The target was a Bacteroidota protein of the polyketide cyclase/dehydrase family. Its binding site was a largely hydrophobic surface formed by helices, strands and loops, with several lysines and a short polar stretch of strand.

Target sequence: MKQYHTSVTINGTLNEVWRELTNFKSYPAWNPIVGKLEGELKEGKKISTYIVPLNNTFYPVLLRYHENRELLWQGVLGAKFLLAAKHYYRLKAVTATQTELEHGEYFTGVIAYFLPKGFVKKMELAFEQHNILLKSNIENSR

The starting design was a 66-residue minibinder with three helices: MTEAERAAHRLIRIIRKYAPLAHDPTDEDRADAKADMADFGEKYVNDDVSGDDVVEIFSIVGDLAR

The two are predicted to dock like this:
């Protein structure tokens, strides 16, 4: 099973981080990785997300929504047993004013076992940059 | 047709072959898909395949799957 996991500590409360994370309209202005993000934050609904390093738009379904805690989306290519990508954001309070963001993705299905390590590493590095810019946006807004 | 386009067309044929089995794939279906993917890898994935090449292949597959 191929996956990557990144984390960053942000000088902001859970609410501050969650607010920026879910402010989809702002993404084109600051996020060079997720170039556009549109849709409803409701379990069972699809969103539209443009992923710049992949030069493609995806329409994953929101599987899990826990305000101030977790977002989990799933995208499918063909069928779940062929290729499914689960992309997660998880927030944990480190202190009352510091939040840890855990941010990653795991791939399942037959096709996932043939994803090159270089592809997975490229995605990991892209979302590490995403995390740094999110952190900057939040901390500079204070 | 470029090498990435050939790979993408082969990959979409594999997806189309097995996607109808999505509801309840058997162990045999999974093994057959794995064998087709291993054959795909032997033909189209070699030491010169970069992460950017993979991105191109999946971009073309995304276009073809629409």
């Amino acid at each position: 099973m191929k996956q990557y996991h990144t984390s960053v500590t942000i000088n902001g409360t859970l609410n501050e981080v969650w607010r920026e994370l879910t402010n989809f309209k702002s993404y084109p202005a600051w996020n060079p990785i997720v170039g556009k993000l549109e849709g409803e934050l409701k379990e069972g609904k699809k969103i539209s997300t443009y992923i710049v390093p992949l030069n493609n738009t995806f329409y994953p379904v929101l599987l899990r929504y826990h305000e101030n805690r977790e977002l989990l989306w799933q995208g499918v290519l063909g069928a779940k047993f062929l290729l499914a990508a689960k992309h997660y954001y998880r927030l944990k309070a480190v202190t009352a004013t510091q939040t840890e963001l855990e941010h990653g993705e795991y791939f399942t299905g037959v096709i996932a076992y043939f994803l090159p390590k270089g592809f997975v590493k490229k995605m990991e590095l892209a979302f590490e940059q995403h995390n740094i810019l999110l952190k900057s946006n939040i901390e500079n807004s204070r | 047709m470029t090498e990435a386009e050939r790979a993408a067309h082969r990959l979409i044929r594999i997806i189309r072959k097995y996607a109808p089995l999505a509801h309840d794939p058997t162990d045999e279906d999974r093994a057959d898909a794995k064998a087709d993917m291993a054959d795909f890898g032997e033909k189209y994935v070699n030491d010169d395949v970069s992460g950017d090449d993979v991105v191109e292949i999946f971009s073309i597959v995304g276009d073809l799957a629409r």

In that design, helix 1 lay against target Leu77, Gly78, Leu82 and Ile111, and helix 2 against target Val110, Ile111 and Phe114. Helix 3 met target Leu54, Leu77, Leu115, Pro116, Phe119 and Lys122. Each candidate made one substitution in the baseline, meaning the best binder design up to that point. All structures and effects on binding were computed rather than measured, and may be mistaken.

## Candidate 1: Ala22Phe

Binder Ala22, in the loop after helix 1, rested against target Ala79 and was enlarged to phenylalanine. According to the prediction, the Ala22Phe variant bound the target less well than the baseline. It could not be placed reliably, possibly because the ring had no room so close to the target's loop.

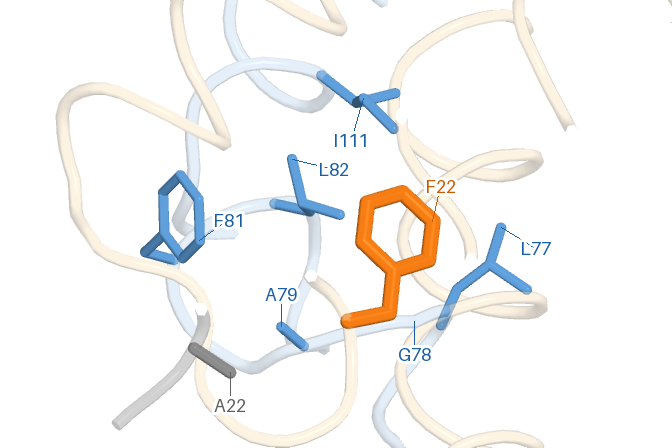
Ala22Phe laid onto the earlier design's pose, with the old side chain gray, the new one orange and target residues, including Gly78, Ala79 and Phe81, blue. Dashes in these pictures mark polar contacts in a single prediction; the description keeps to bonds found in a majority of the models.

## Candidate 2: Pro25Asp

Pro25Asp replaced a binder loop proline that touched target Phe81. Neither the baseline nor the variant was predicted to be the better binder, so proline stayed. Asp25 still met Phe81, binder Tyr18 also reached that ring, and binder Ser59 gained a hydrogen bond to the backbone of target Leu54. The loop apparently did not need proline's rigidity.

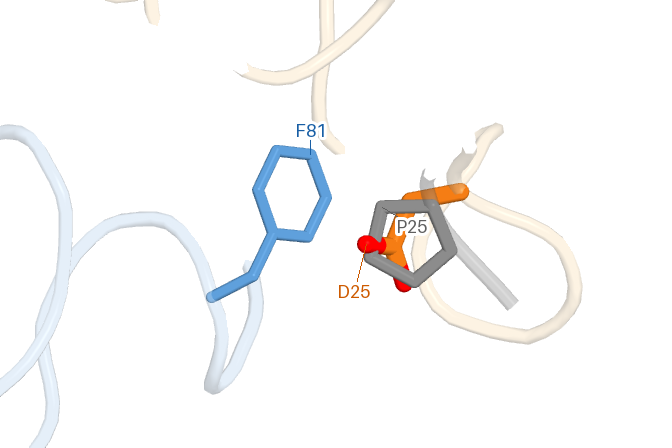
Pro25Asp beside target Phe81.

## Candidate 3: Ser59Asp

Binder Ser59, on helix 3, only grazed target Leu54, Asn55 and Asn56. When Ser59Asp was assessed, the binder was predicted to underperform the baseline. No dependable bound arrangement emerged. A larger, charged side chain may have fitted poorly beside the target's backbone carbonyls, to which aspartate, unlike serine, cannot donate a hydrogen bond.

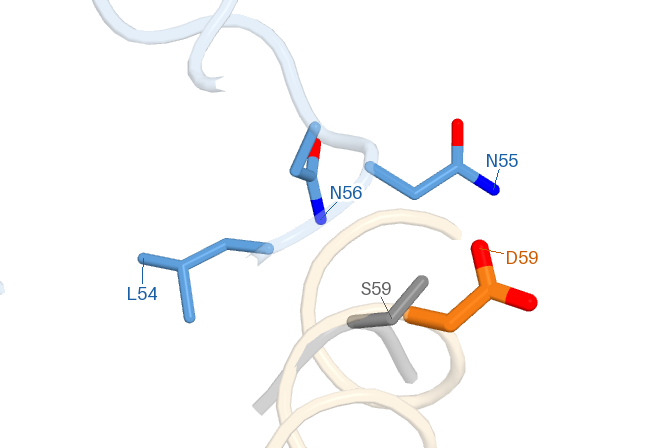
Ser59Asp with target Leu54, Asn55 and Asn56.

## Candidate 4: Val55Ala

Binder Val55, on helix 3, sat against target Leu54 and Lys122. Bearing the Val55Ala substitution, the binder was predicted to bind more strongly, and it became the baseline. Ala55 kept only the Lys122 contact, while binder Phe58 gained one with target Leu83. The smaller side chain may have let the helix settle and seat that ring more fully.

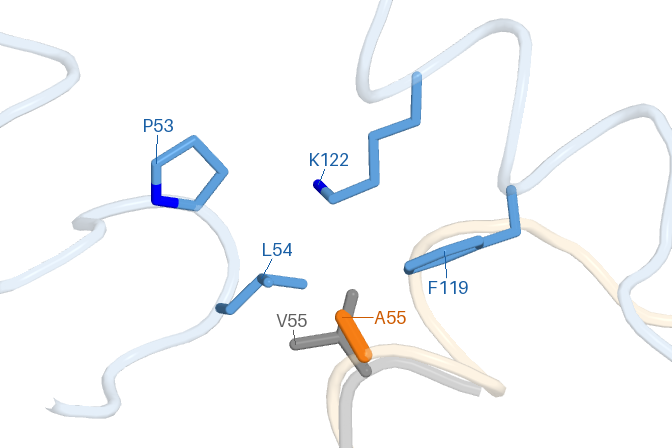
Val55Ala among target Pro53, Leu54, Phe119 and Lys122.

## Candidate 5: Ser59Asp with Ala55

Ser59Asp was tried on the new baseline, where the serine again brushed target Leu54, Asn55 and Asn56. The prediction had this variant binding far worse than the baseline. It again lacked a reliable placement, suggesting that the carboxylate suited this stretch poorly with either valine or alanine at binder position 55.

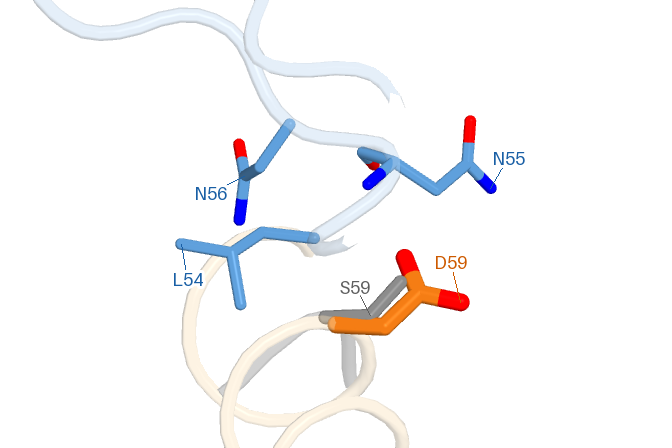
Ser59Asp near target Leu54, Asn55 and Asn56.

## Candidate 6: Ala38Ser

Ala38Ser added a hydroxyl to a binder helix 2 residue that touched target Phe114. Of the baseline and the variant, neither came out ahead in predicted binding, and alanine was retained. Ser38 kept the same contact, probably because it was small enough to occupy the same space.

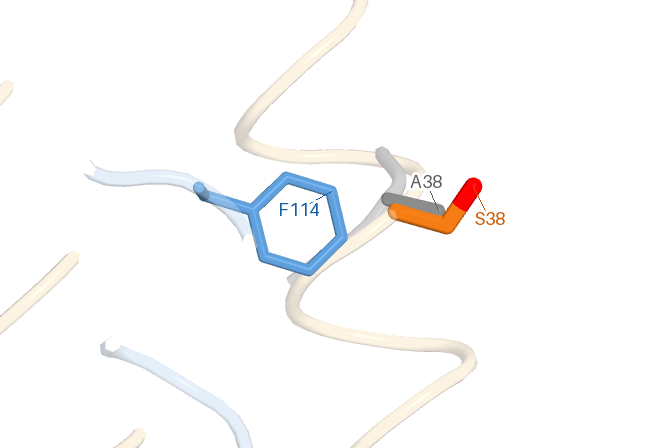
Ala38Ser beside target Phe114.

## Candidate 7: Arg30Pro

Binder Arg30, on helix 2, lay against target Phe81. With Arg30Pro, the binder fell far short of the baseline in the prediction, and its position on the target became uncertain. Proline lacks both arginine's reach and a backbone amide hydrogen, so it may have cost the contact and distorted the helix.

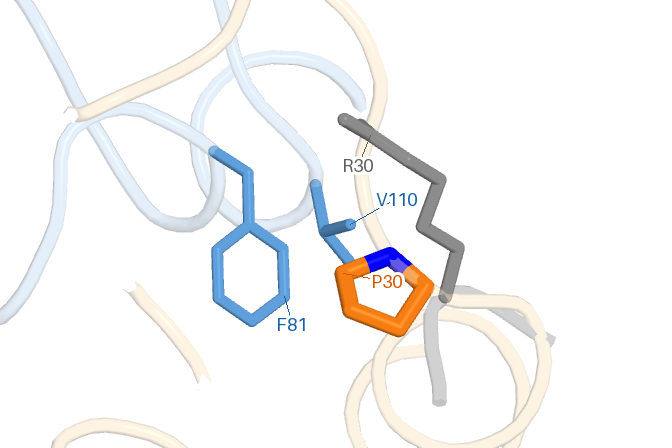
Arg30Pro laid onto the earlier design's pose, with target Phe81 and Val110.

## Candidate 8: Ala55Phe

Binder Ala55 touched only target Lys122. Carrying Ala55Phe, the binder was expected to bind less strongly than the baseline. The ring reached target Pro53, Leu54, Phe119, Lys122 and Met123, but binder Phe58 lost target Leu83, the contact that had appeared with alanine. Bulk here may have propped the helix away from the target, at a cost the added local packing did not repay.

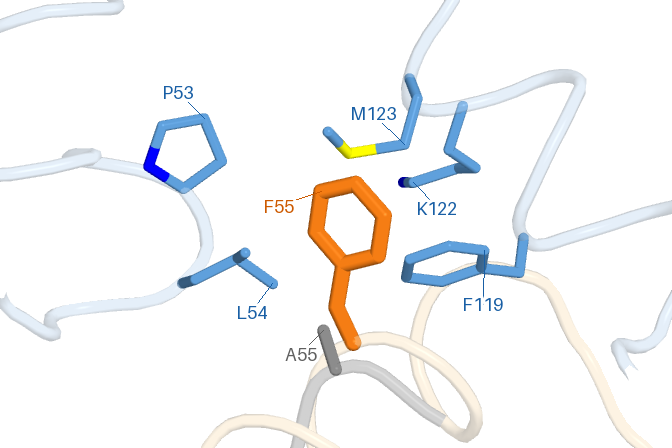
Ala55Phe among target Pro53, Leu54, Phe119, Lys122 and Met123.

## Candidate 9: Ile15Arg

Ile15Arg changed a binder helix 1 residue nestled against target Leu77 and Ile111. According to the prediction, the variant bound much more weakly than the baseline. No convincing complex was obtained. The likely cause was the exchange of hydrophobic packing for a charge that these nonpolar neighbours could not stabilize.

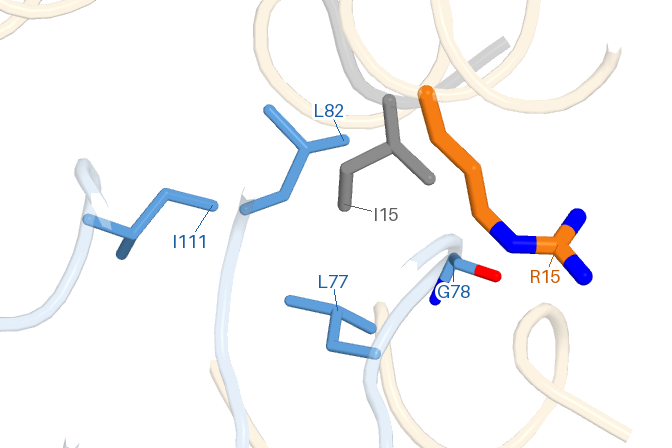
Ile15Arg with target Leu77, Gly78, Leu82 and Ile111.

## Candidate 10: Ala55Gln

Ala55Gln put a longer, polar side chain where the binder's alanine met target Lys122. Of the two designs, the baseline was by far the better predicted binder, and the variant had no reliable placement. Valine, phenylalanine and glutamine thus all trailed alanine, which suggested limited room. Glutamine may have paid a further price for partly burying its amide.

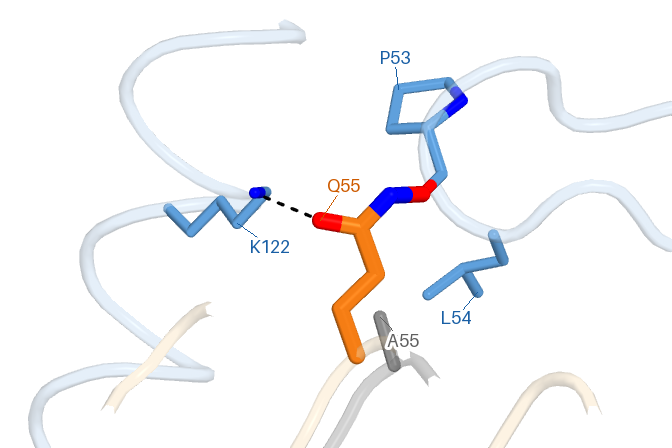
Ala55Gln near target Pro53, Leu54 and Lys122.

## Candidate 11: Gly51Leu

Binder Gly51, on helix 3, made glancing contact with target Gly118, Phe119 and Lys122. On assessment, Gly51Leu underperformed the baseline in computed binding. Leu51 leaned on Lys122, and binder Asp52 lost its salt bridge to that lysine. Target Pro116 passed from binder Val54 to Val49, binder Ala55 and Phe58 picked up target Leu54, and Phe58 left target Leu77. The added bulk seemed to shift the helix into a poorer fit.

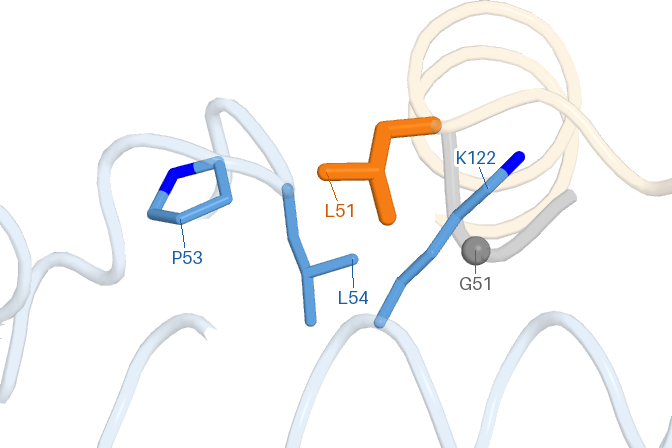
Gly51Leu with the old binder laid onto the new pose, showing target Pro53, Leu54 and Lys122.

## Candidate 12: His23Asp

Binder His23, in the loop after helix 1, had no consistent contact with the target. Bearing His23Asp, the binder was predicted to bind far more strongly, and the substitution was carried forward. Asp23 had no consistent contact in this comparison either. Elsewhere, binder Asp63 gained a hydrogen bond to target Asn56, and binder Ala22 left target Ala79. An indirect effect through the loop's shape was possible, but the contacts did not explain so large a gain.

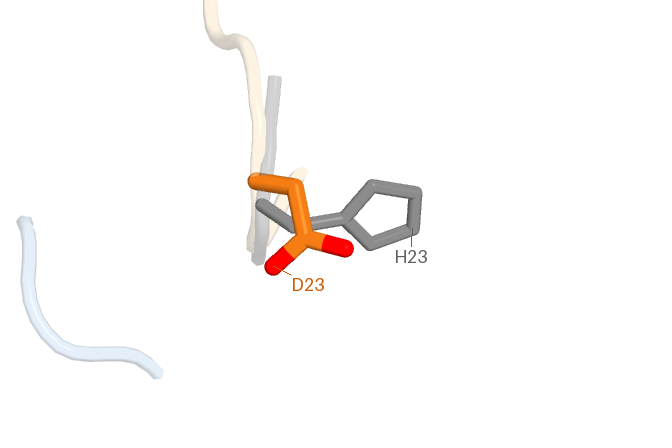
His23Asp, with no target residue near enough to be drawn.

## Candidate 13: Val45Phe

Val45Phe enlarged a binder residue in the loop after helix 2 that touched target Pro116. The prediction had the variant binding far better than the baseline, which it replaced. Phe45 spanned target Phe114 and Pro116. Binder Lys34 also gained contacts with target Tyr113 and Phe114, and binder Asp47 with target Lys117. Aromatic rings pack well against proline and other aromatics, so phenylalanine probably covered hydrophobic surface beyond valine's reach.

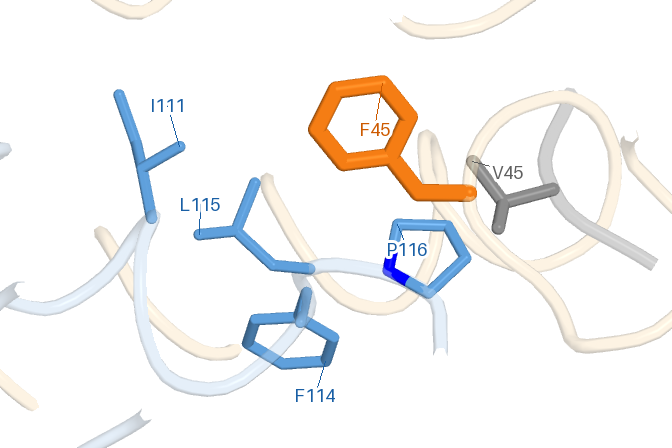
Val45Phe with target Ile111, Phe114, Leu115 and Pro116.

## Candidate 14: Met37Asn

Met37Asn shortened a binder helix 2 side chain that lay across target Val110, Ile111 and Phe114. Between the baseline and the variant, the prediction favored the baseline by a wide margin. The variant had no well-defined bound position. Short, polar asparagine presumably could not fill the nonpolar space to which flexible methionine had conformed.

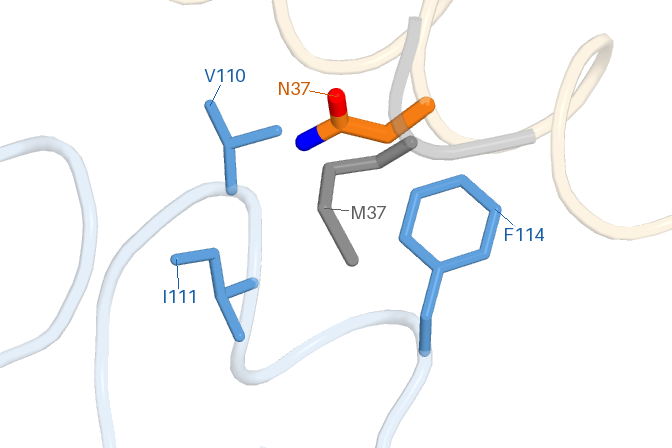
Met37Asn laid onto the earlier design's pose, with target Val110, Ile111 and Phe114.

## Candidate 15: Ala19Lys

Binder Ala19, on helix 1, rested on target Gly78. When Ala19Lys was assessed, predicted binding was about level with the baseline, so alanine stayed. Lys19 preserved the contact, perhaps using the nonpolar base of its side chain while its charge pointed into solvent.

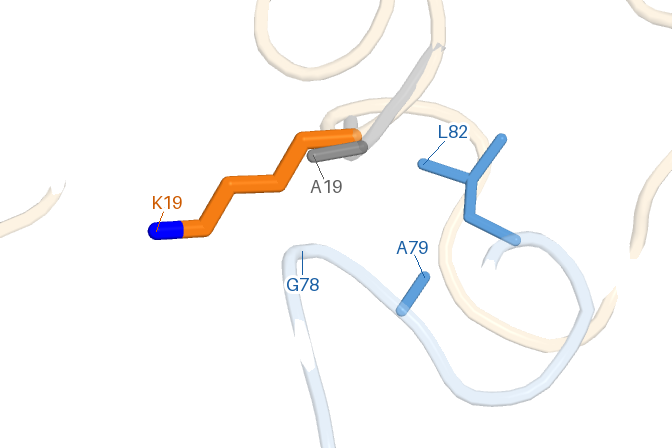
Ala19Lys near target Gly78, Ala79 and Leu82.

## Candidate 16: Leu11Gln

Binder Leu11, on helix 1, only just reached target Ile111. With the Leu11Gln substitution, the binder was expected to bind far less strongly than the baseline, and it could not be positioned with confidence. So light a contact hardly accounted for the loss. The leucine may instead have supported the binder's own hydrophobic core.

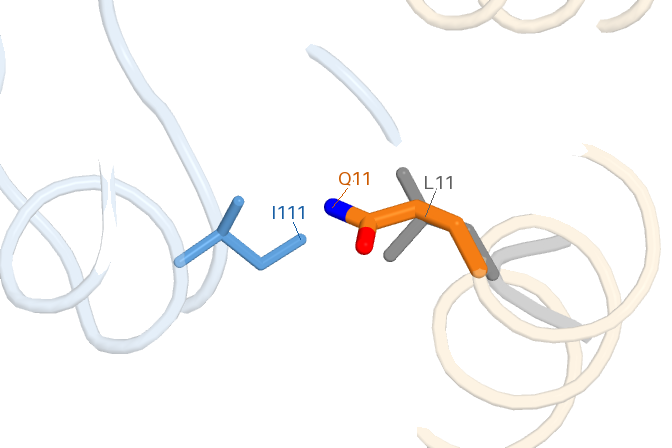
Leu11Gln laid onto the earlier design's pose, beside target Ile111.

## Candidate 17: Asp23Lys

Asp23Lys reversed the charge of a binder loop residue that, in the current baseline, touched target Lys80. According to the prediction, the variant bound about as well as the baseline, and aspartate was kept. Lys23 made no lasting target contact. Neither the negative charge nor the Lys80 contact therefore seemed necessary, and the earlier gain may have come from removing histidine.

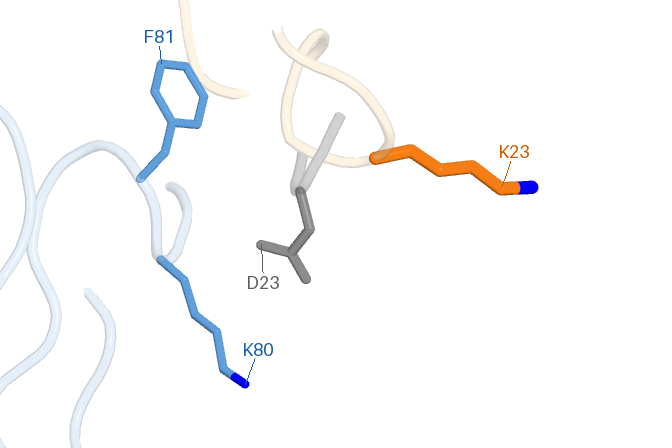
Asp23Lys with target Lys80 and Phe81.

## The final design and the target's preferences

The best design overall was candidate 13, which combined Val55Ala, His23Asp and Val45Phe. It was predicted to bind far better than the starting design, and its interface was modelled with confidence.

Final sequence: MTEAERAAHRLIRIIRKYAPLADDPTDEDRADAKADMADFGEKYFNDDVSGDDVAEIFSIVGDLAR

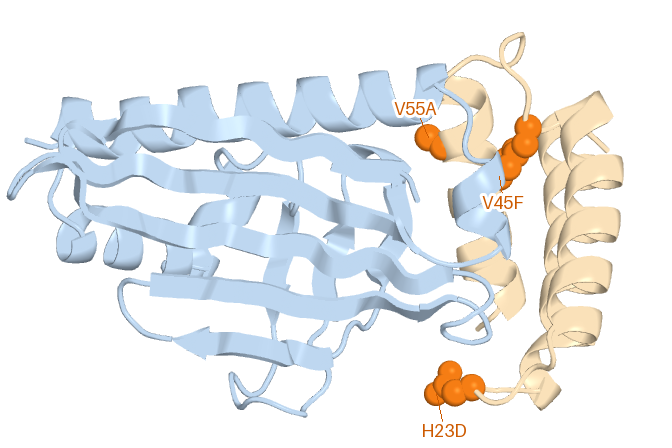
The whole final complex, with the target pale blue, the binder pale orange and the side chains changed by His23Asp, Val45Phe and Val55Ala shown as orange spheres.

The predictions favored a broad hydrophobic interface. Binder Ile15 covered target Leu77 and Ile111, binder Met37 covered Val110, Ile111 and Phe114, and an aromatic ring at binder position 45 covered Phe114 and Pro116. Binder Phe58, though never substituted, appeared central, meeting target Leu77, Leu83, Leu115 and Phe119. Along the same helix, small residues did best facing target Lys122: glycine at 51 and alanine at 55.

Polar contacts bordered this patch. Binder Ser59 hydrogen-bonded to the backbone of target Leu54 and Asn55 and was preferred over aspartate. Binder Asp47 and Asp52 formed salt bridges with target Lys117 and Lys122, respectively, and binder Asp63 and Arg66 hydrogen-bonded to target Asn56, although none of these four was varied. Binder position 23 did well with either aspartate or lysine in place of histidine, while Lys19, Asp25 and Ser38 were tolerated without benefit.

The predictions disfavored added bulk at binder positions 22, 51 and 55, a negative charge at 59, proline at 30, and polar or charged replacements for the hydrophobic residues at 11, 15 and 37.